Q: What surface does the binder cover? The target is a chromo shadow domain-containing protein from Steinernema hermaphroditum, possibly just one domain of it, with this sequence: MVDPSEYGVANGQILEEIVGVSGVTGELVAVVKYRSGVIEAVPTEVVRVYYPIELIAFYENHLRVAPPQAPEAPEAPAA

The binder is a nanobody, and it starts as: DVQLQASGGGSVQAGGSLRLSCVASQNLSNFVLVGWYRQVPGSQRERVALIFEERLIYAGSVEGRFTISRDNAKNSIYLQMNNLKPEDSAVYYCRAMSARSYWGQGTQVTVSS

Modelled complex:
Amino acid sequence: MVDPSEYGVANGQILEEIVGVSGVTGELVAVVKYRSGVIEAVPTEVVRVYYPIELIAFYENHLRVAPPQAPEAPEAPAA
Amino acid sequence: DVQLQASGGGSVQAGGSLRLSCVASQNLSNFVLVGWYRQVPGSQRERVALIFEERLIYAGSVEGRFTISRDNAKNSIYLQMNNLKPEDSAVYYCRAMSARSYWGQGTQVTVSS
């Protein structure tokens, strides 16, 4: 369980963009940029509470549609 | 826990160069985002340069003059600072981020005109 109070999303910072999402640590962590210019690593479970639409839009833009028979295609973004 | 040891600060004249180093107590692959911040007294820490995967992200005021790099074998993050200006004077902190954020103790950089 992650405490959101340590992140800018819970402390008045306004999201400008999601730079990327990484799972290299074994959990999904978003790199976010705030309008203030601050950049922060924030678990996606926190981001989806404060900015669910923006997180969904990020995922949609980075979706990959697989050819028939592939169960998933995580590369090309959906337009 | 995670310890970050920053070094390499010092005094230099404008136009000079310094190289900062930060050694992590864990593999750098354990972090999503690593890099350098700086702080002058009375201000908040500001981003200088970050590494996110293969991307290098610089503050506009240092782009073209500073180069961030890392050496995973040495668990080290570096900041090469060239063409230093008096406004670059600050305490420089390395930072490593995953779900949690860790800071080094800082190293003072002083650039005299």

A: It covers a valine-rich patch of strands and a neighbouring loop. All structures and outcomes here come from computational prediction, and none is measured. Numbering runs sequentially along each chain, with no antibody scheme.

In the binder's CDR1, V32 rests on target S22 and V29, and L33 on target V31, E40 and A41. In CDR2, F52 covers target V19, G20 and V31, while R55 hydrogen-bonds to the V19 backbone. Binder R47, L50 and I57 gather around target I39, whose backbone bonds to binder Y37. R47 also lies near the like-charged target K33. In CDR3, the A99 backbone bonds to target Y7.

Q: How would binding shift if the binder took on the replacement E53D?

A: It would likely weaken relative to the start. In CDR2, E53 only grazes target V21 and S22. Aspartate keeps the charge on a shorter side chain, but the variant cannot be placed reliably, so the cause is unclear.

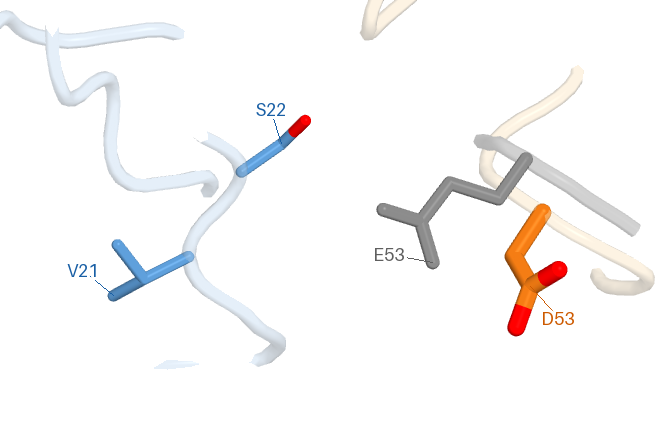
E53D beside target V21 and S22, with the old side chain gray, the new one orange and target residues blue. Each close-up shows one of several predicted models, with close polar atoms joined by dashes; a bond that most other predictions lack is treated as absent in the text.

Q: Is complex formation favoured or disfavoured by L33E with L50E?

A: Disfavoured, the predictions say. L33 lies against target V31, E40 and A41, and L50 of CDR2 against target I39. No dependable pose emerges, but two acids plausibly suit this greasy patch poorly, especially near the acidic E40.

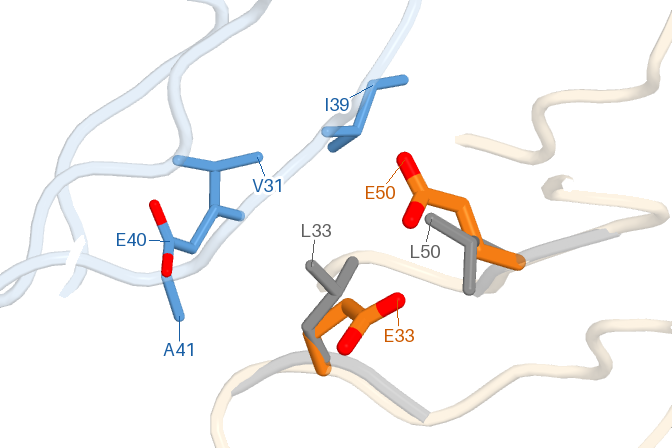
L33E and L50E laid onto the earlier design's pose, with target V31, I39, E40 and A41.

Q: Is S29G with V32I likely to strengthen binding?

A: No, it probably weakens it. In CDR1, S29 brushes target V24, while V32 meets target S22 and V29. Glycine may loosen the loop, or isoleucine may crowd the site, but the new arrangement is uncertain.

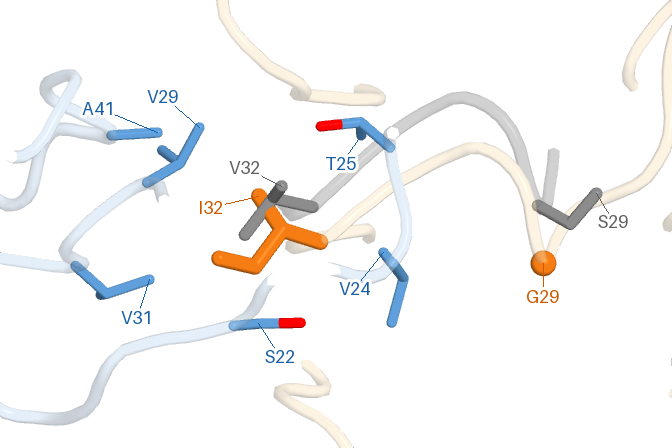
V32I and S29G with target S22, V24, T25, V29, V31 and A41.

Q: What would L33R with F52T do to binding?

A: It would likely weaken. Both original side chains press on target V31, and F52 also covers target V19 and G20. The variant has no trustworthy placement, though a charged residue and a small polar one presumably shield that nonpolar surface less well.

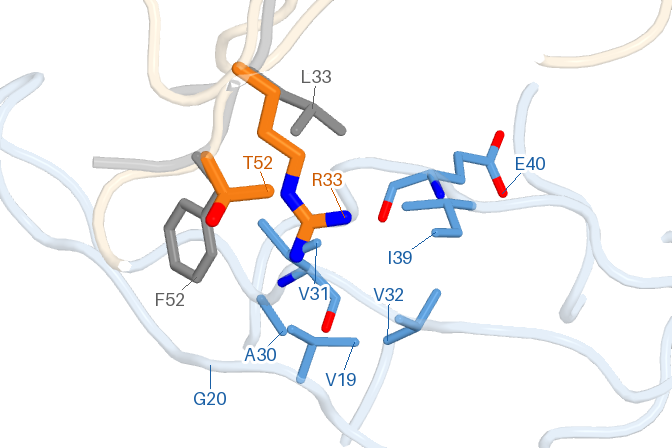
L33R and F52T laid onto the earlier design's pose, with target V19, G20, A30, V31, V32, I39 and E40.

Q: Does I57L favour or disfavour the complex?

A: Neither, as predicted, so the start remains the running best. Both side chains reach from CDR2 to target I39, suggesting that either hydrophobic shape serves.

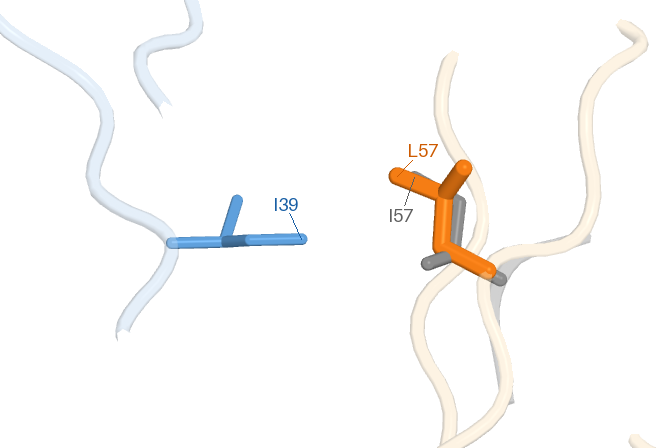
I57L beside target I39.

Q: Is F52L with S98D likely to tighten binding?

A: No, it probably loosens it. Leucine removes the ring over target V19, G20 and V31. Aspartate adds charge in CDR3, where S98 skims target T25, V29 and A41. Either could be responsible, and the new contacts are unresolved.

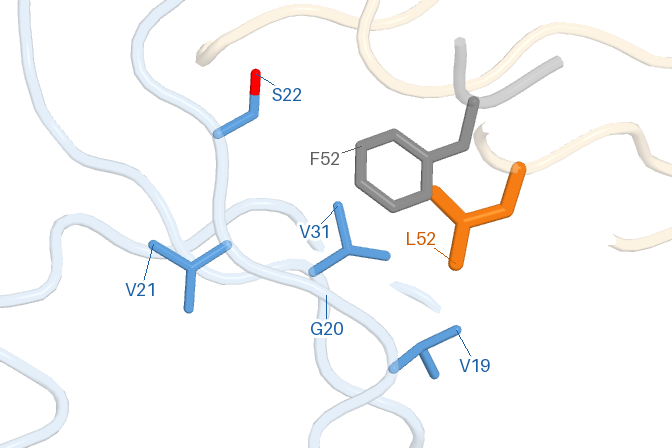
F52L with target V19, G20, V21, S22 and V31.

Q: How would binding respond to R55K with S98G?

A: It would probably strengthen, and both replacements enter the running best. K55 only grazes target V19, where arginine made a hydrogen bond, and G98 keeps just a light touch on target T25. Binder A99 also loses its bond to target Y7. These losses don't explain the gain, and neither replacement can be credited alone.

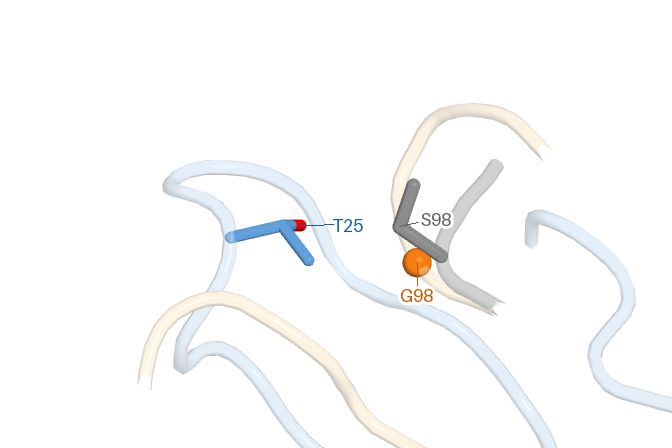
S98G beside target T25.

Q: Is complex formation favoured or disfavoured by F52Y?

A: It is predicted to be disfavoured. Tyrosine adds only a hydroxyl to the ring covering target V19, G20 and V31. The pose becomes uncertain, but the site may lack room or a polar partner for that group.

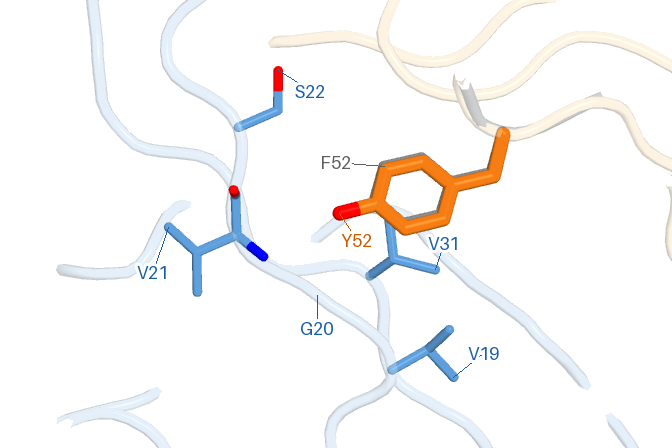
F52Y with target V19, G20, V21, S22 and V31.

Q: Is L33V with F52W likely to strengthen binding?

A: No, it probably weakens it greatly. Valine shortens the side chain touching target V31 and A41, while tryptophan enlarges the ring on target V19, G20 and V31. Their shared fit around V31 may suffer, though no reliable pose shows how.

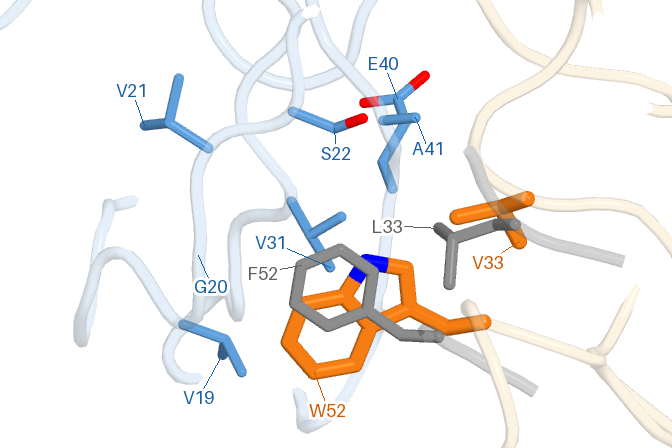
F52W and L33V with target V19, G20, V21, S22, V31, E40 and A41.

Q: How would binding shift with F31L and L33V?

A: It would likely weaken. In CDR1, position 31 brushes target V24 either way. V33 keeps target V31 but loses A41, while binder M97 gains contact with target E40. Valine's shorter reach may be the cost, although F31L could contribute.

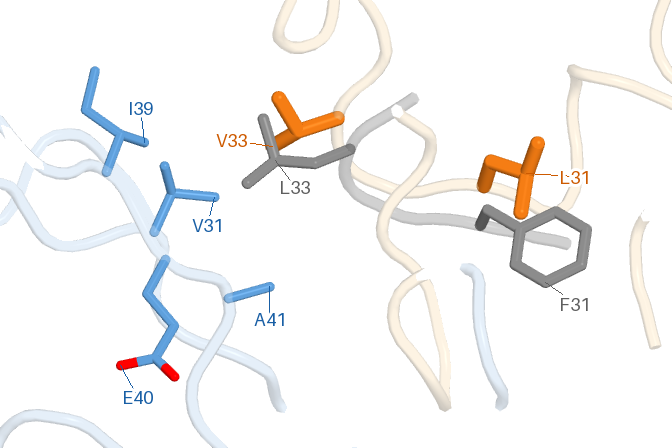
L33V and F31L with target V31, I39, E40 and A41.

Q: Does N30R favour or disfavour the complex?

A: Neither; predicted formation is about the same, and the running best keeps N30. Both residues only skim target V24 and T25 from CDR1, so the added charge seems to find little to engage.

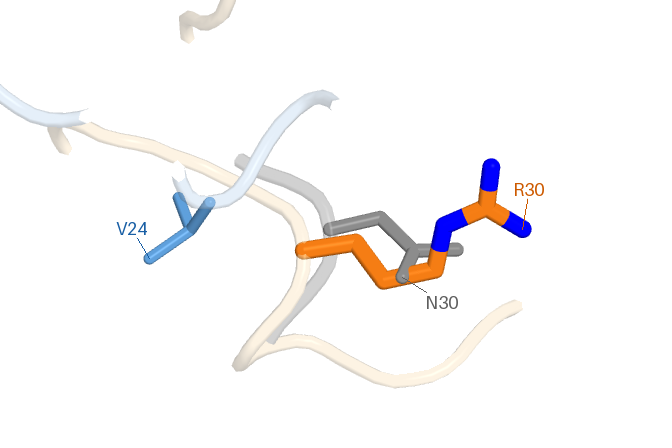
N30R beside target V24.

Q: Is S29L with M97E likely to strengthen binding?

A: Yes, likely, and both join the running best. L29 touches target V24 as lightly as serine does. In CDR3, M97 only grazes target A41, whereas E97 sits against it and hydrogen-bonds to its backbone. That closer contact may help, but the two effects are not separated.

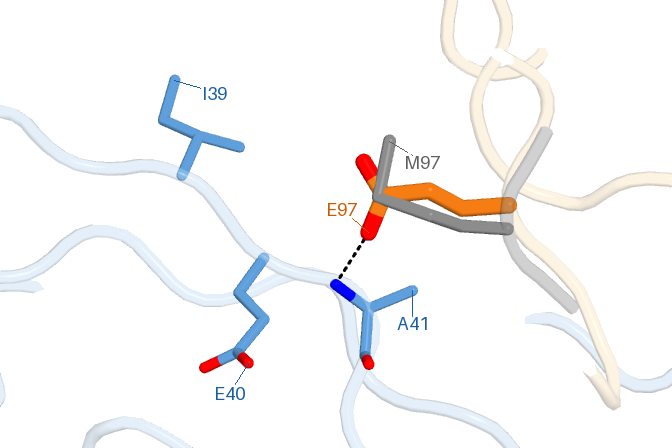
M97E with target I39, E40 and A41.

Q: What would F52P with G98P do to binding?

A: It would likely weaken sharply. The ring over target V19, G20 and V31 disappears, as does the flexible glycine near target T25. Prolines restrict the backbone and could distort both loops, though the variant's placement is unsettled.

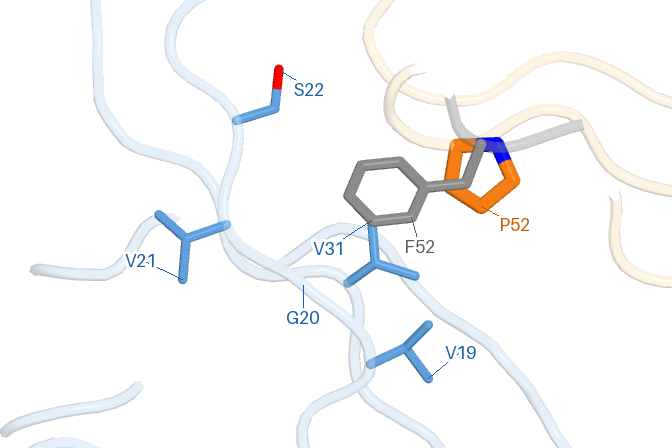
F52P with target V19, G20, V21, S22 and V31.

Q: Is the complex favoured or disfavoured by N30D with L50G?

A: Strongly disfavoured, by prediction. D30 keeps the faint touch on target V24 and T25, but G50 loses leucine's contact with target I39. That missing hydrophobic cover is the likelier cause, and a new hydrogen bond from binder R47 to the I39 backbone apparently fails to compensate.

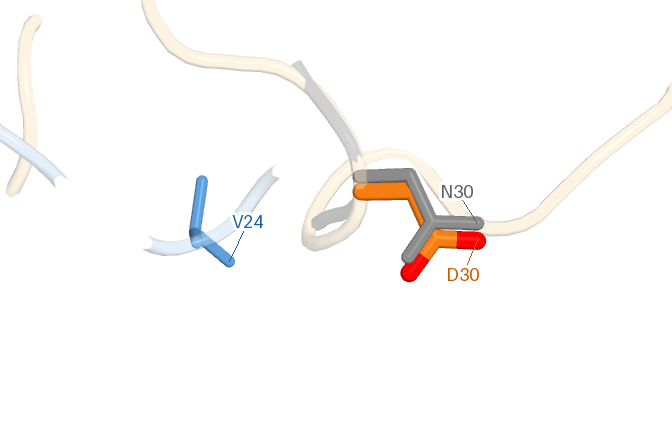
N30D beside target V24.

Q: Is F52H with E97Y likely to tighten binding?

A: No, it probably loosens it greatly. The smaller, more polar H52 keeps target G20 and V31 but loses V19. Y97 rests on target A41 without the hydrogen bond, and binder L33 loses target E40 and A41. Thinner packing may explain the drop, with neither replacement isolated.

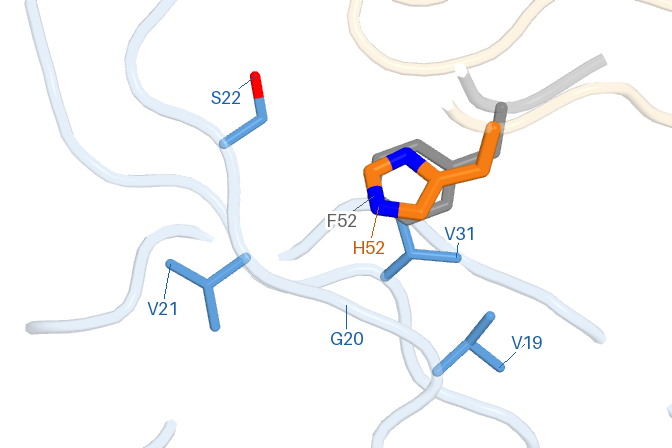
F52H with target V19, G20, V21, S22 and V31.

Q: How would binding change with V32T and I57V?

A: It would likely be much weaker. Threonine puts a hydroxyl where V32 meets target S22 and V29, and valine trims the side chain reaching target I39. Both reduce nonpolar surface, a possible cause that the uncertain pose cannot confirm.

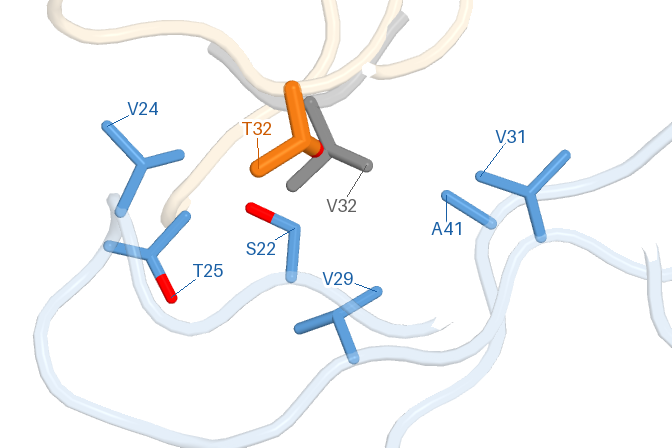
V32T laid onto the earlier design's pose, with target S22, V24, T25, V29, V31 and A41.

Q: Does N30R with F52W favour or disfavour the complex?

A: It is predicted to disfavour it heavily. R30 still skims target V24 and T25. W52 keeps target V19, G20 and V31 and adds S22, but binder K55 loses a bond to the V19 backbone that it makes in the current running best. Since N30R alone looks neutral in an earlier design, tryptophan's bulk is the likelier cause.

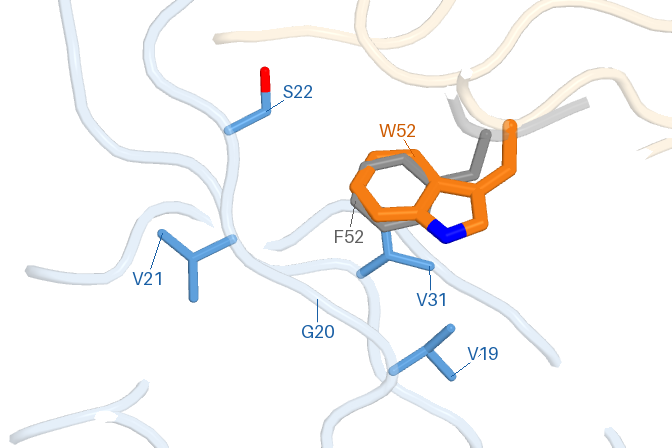
F52W with target V19, G20, V21, S22 and V31.

Q: Is E97I likely to strengthen binding?

A: Yes, likely, and this variant becomes the running best. I97 gives up the hydrogen bond to target A41 and only grazes it. Binder F52 gains target S22, binder L33 loses target E40 and A41, and binder R47 comes near the like-charged target K33. Removing an acid near target E40 might help, but these mixed changes offer no clear explanation.

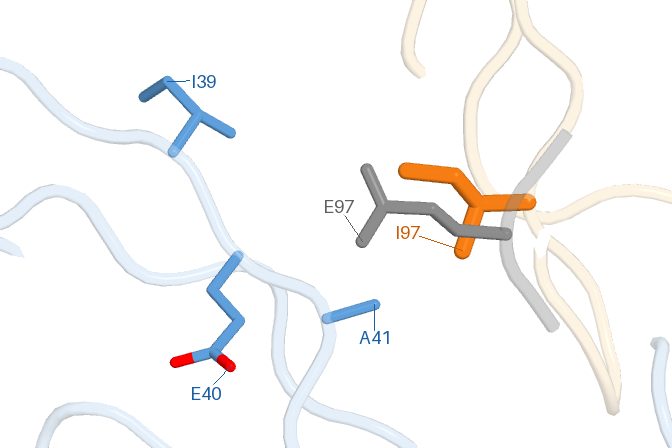
E97I with target I39, E40 and A41.

Q: Which design is best overall?

A: The one carrying S29L, R55K, M97I and S98G. It is predicted to bind far better than the start, with moderate confidence in its modelled interface. Its sequence is: DVQLQASGGGSVQAGGSLRLSCVASQNLLNFVLVGWYRQVPGSQRERVALIFEEKLIYAGSVEGRFTISRDNAKNSIYLQMNNLKPEDSAVYYCRAIGARSYWGQGTQVTVSS

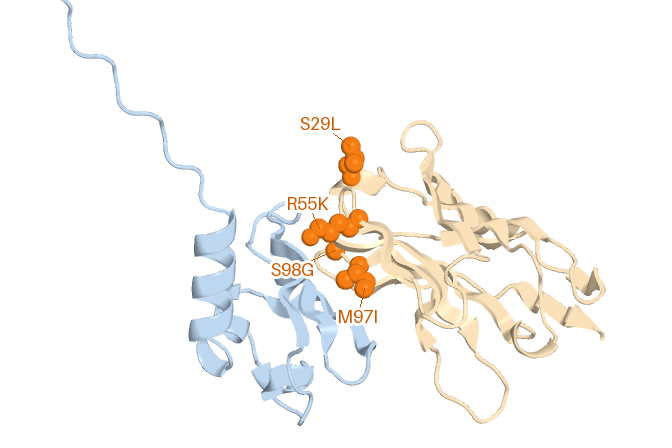
The whole final complex, with the target pale blue, the binder pale orange and side chains that differ from the start as orange spheres.

Q: What does this target want from a binder?

A: The predictions favour closely fitted hydrophobic cover for its strands. Binder F52 lies over target V19, G20, S22 and V31, with binder V32 on target S22, L33 on target V31, and L50 and R47 on target I39. Binder K55 and R47 add hydrogen bonds to the backbones of target V19 and G37, respectively.

On the binder, they favour phenylalanine at 52, valine at 32, leucine at 33 and 50, and isoleucine or leucine at 57. At 97 they prefer isoleucine to glutamate, despite the lost hydrogen bond. L29, K55 and G98 are supported only as members of pairs.

They disfavour every variant that replaces F52, even with another aromatic residue. They also disfavour variants that alter V32, or that shorten or add charge to L33 or L50, though that evidence comes entirely from paired replacements.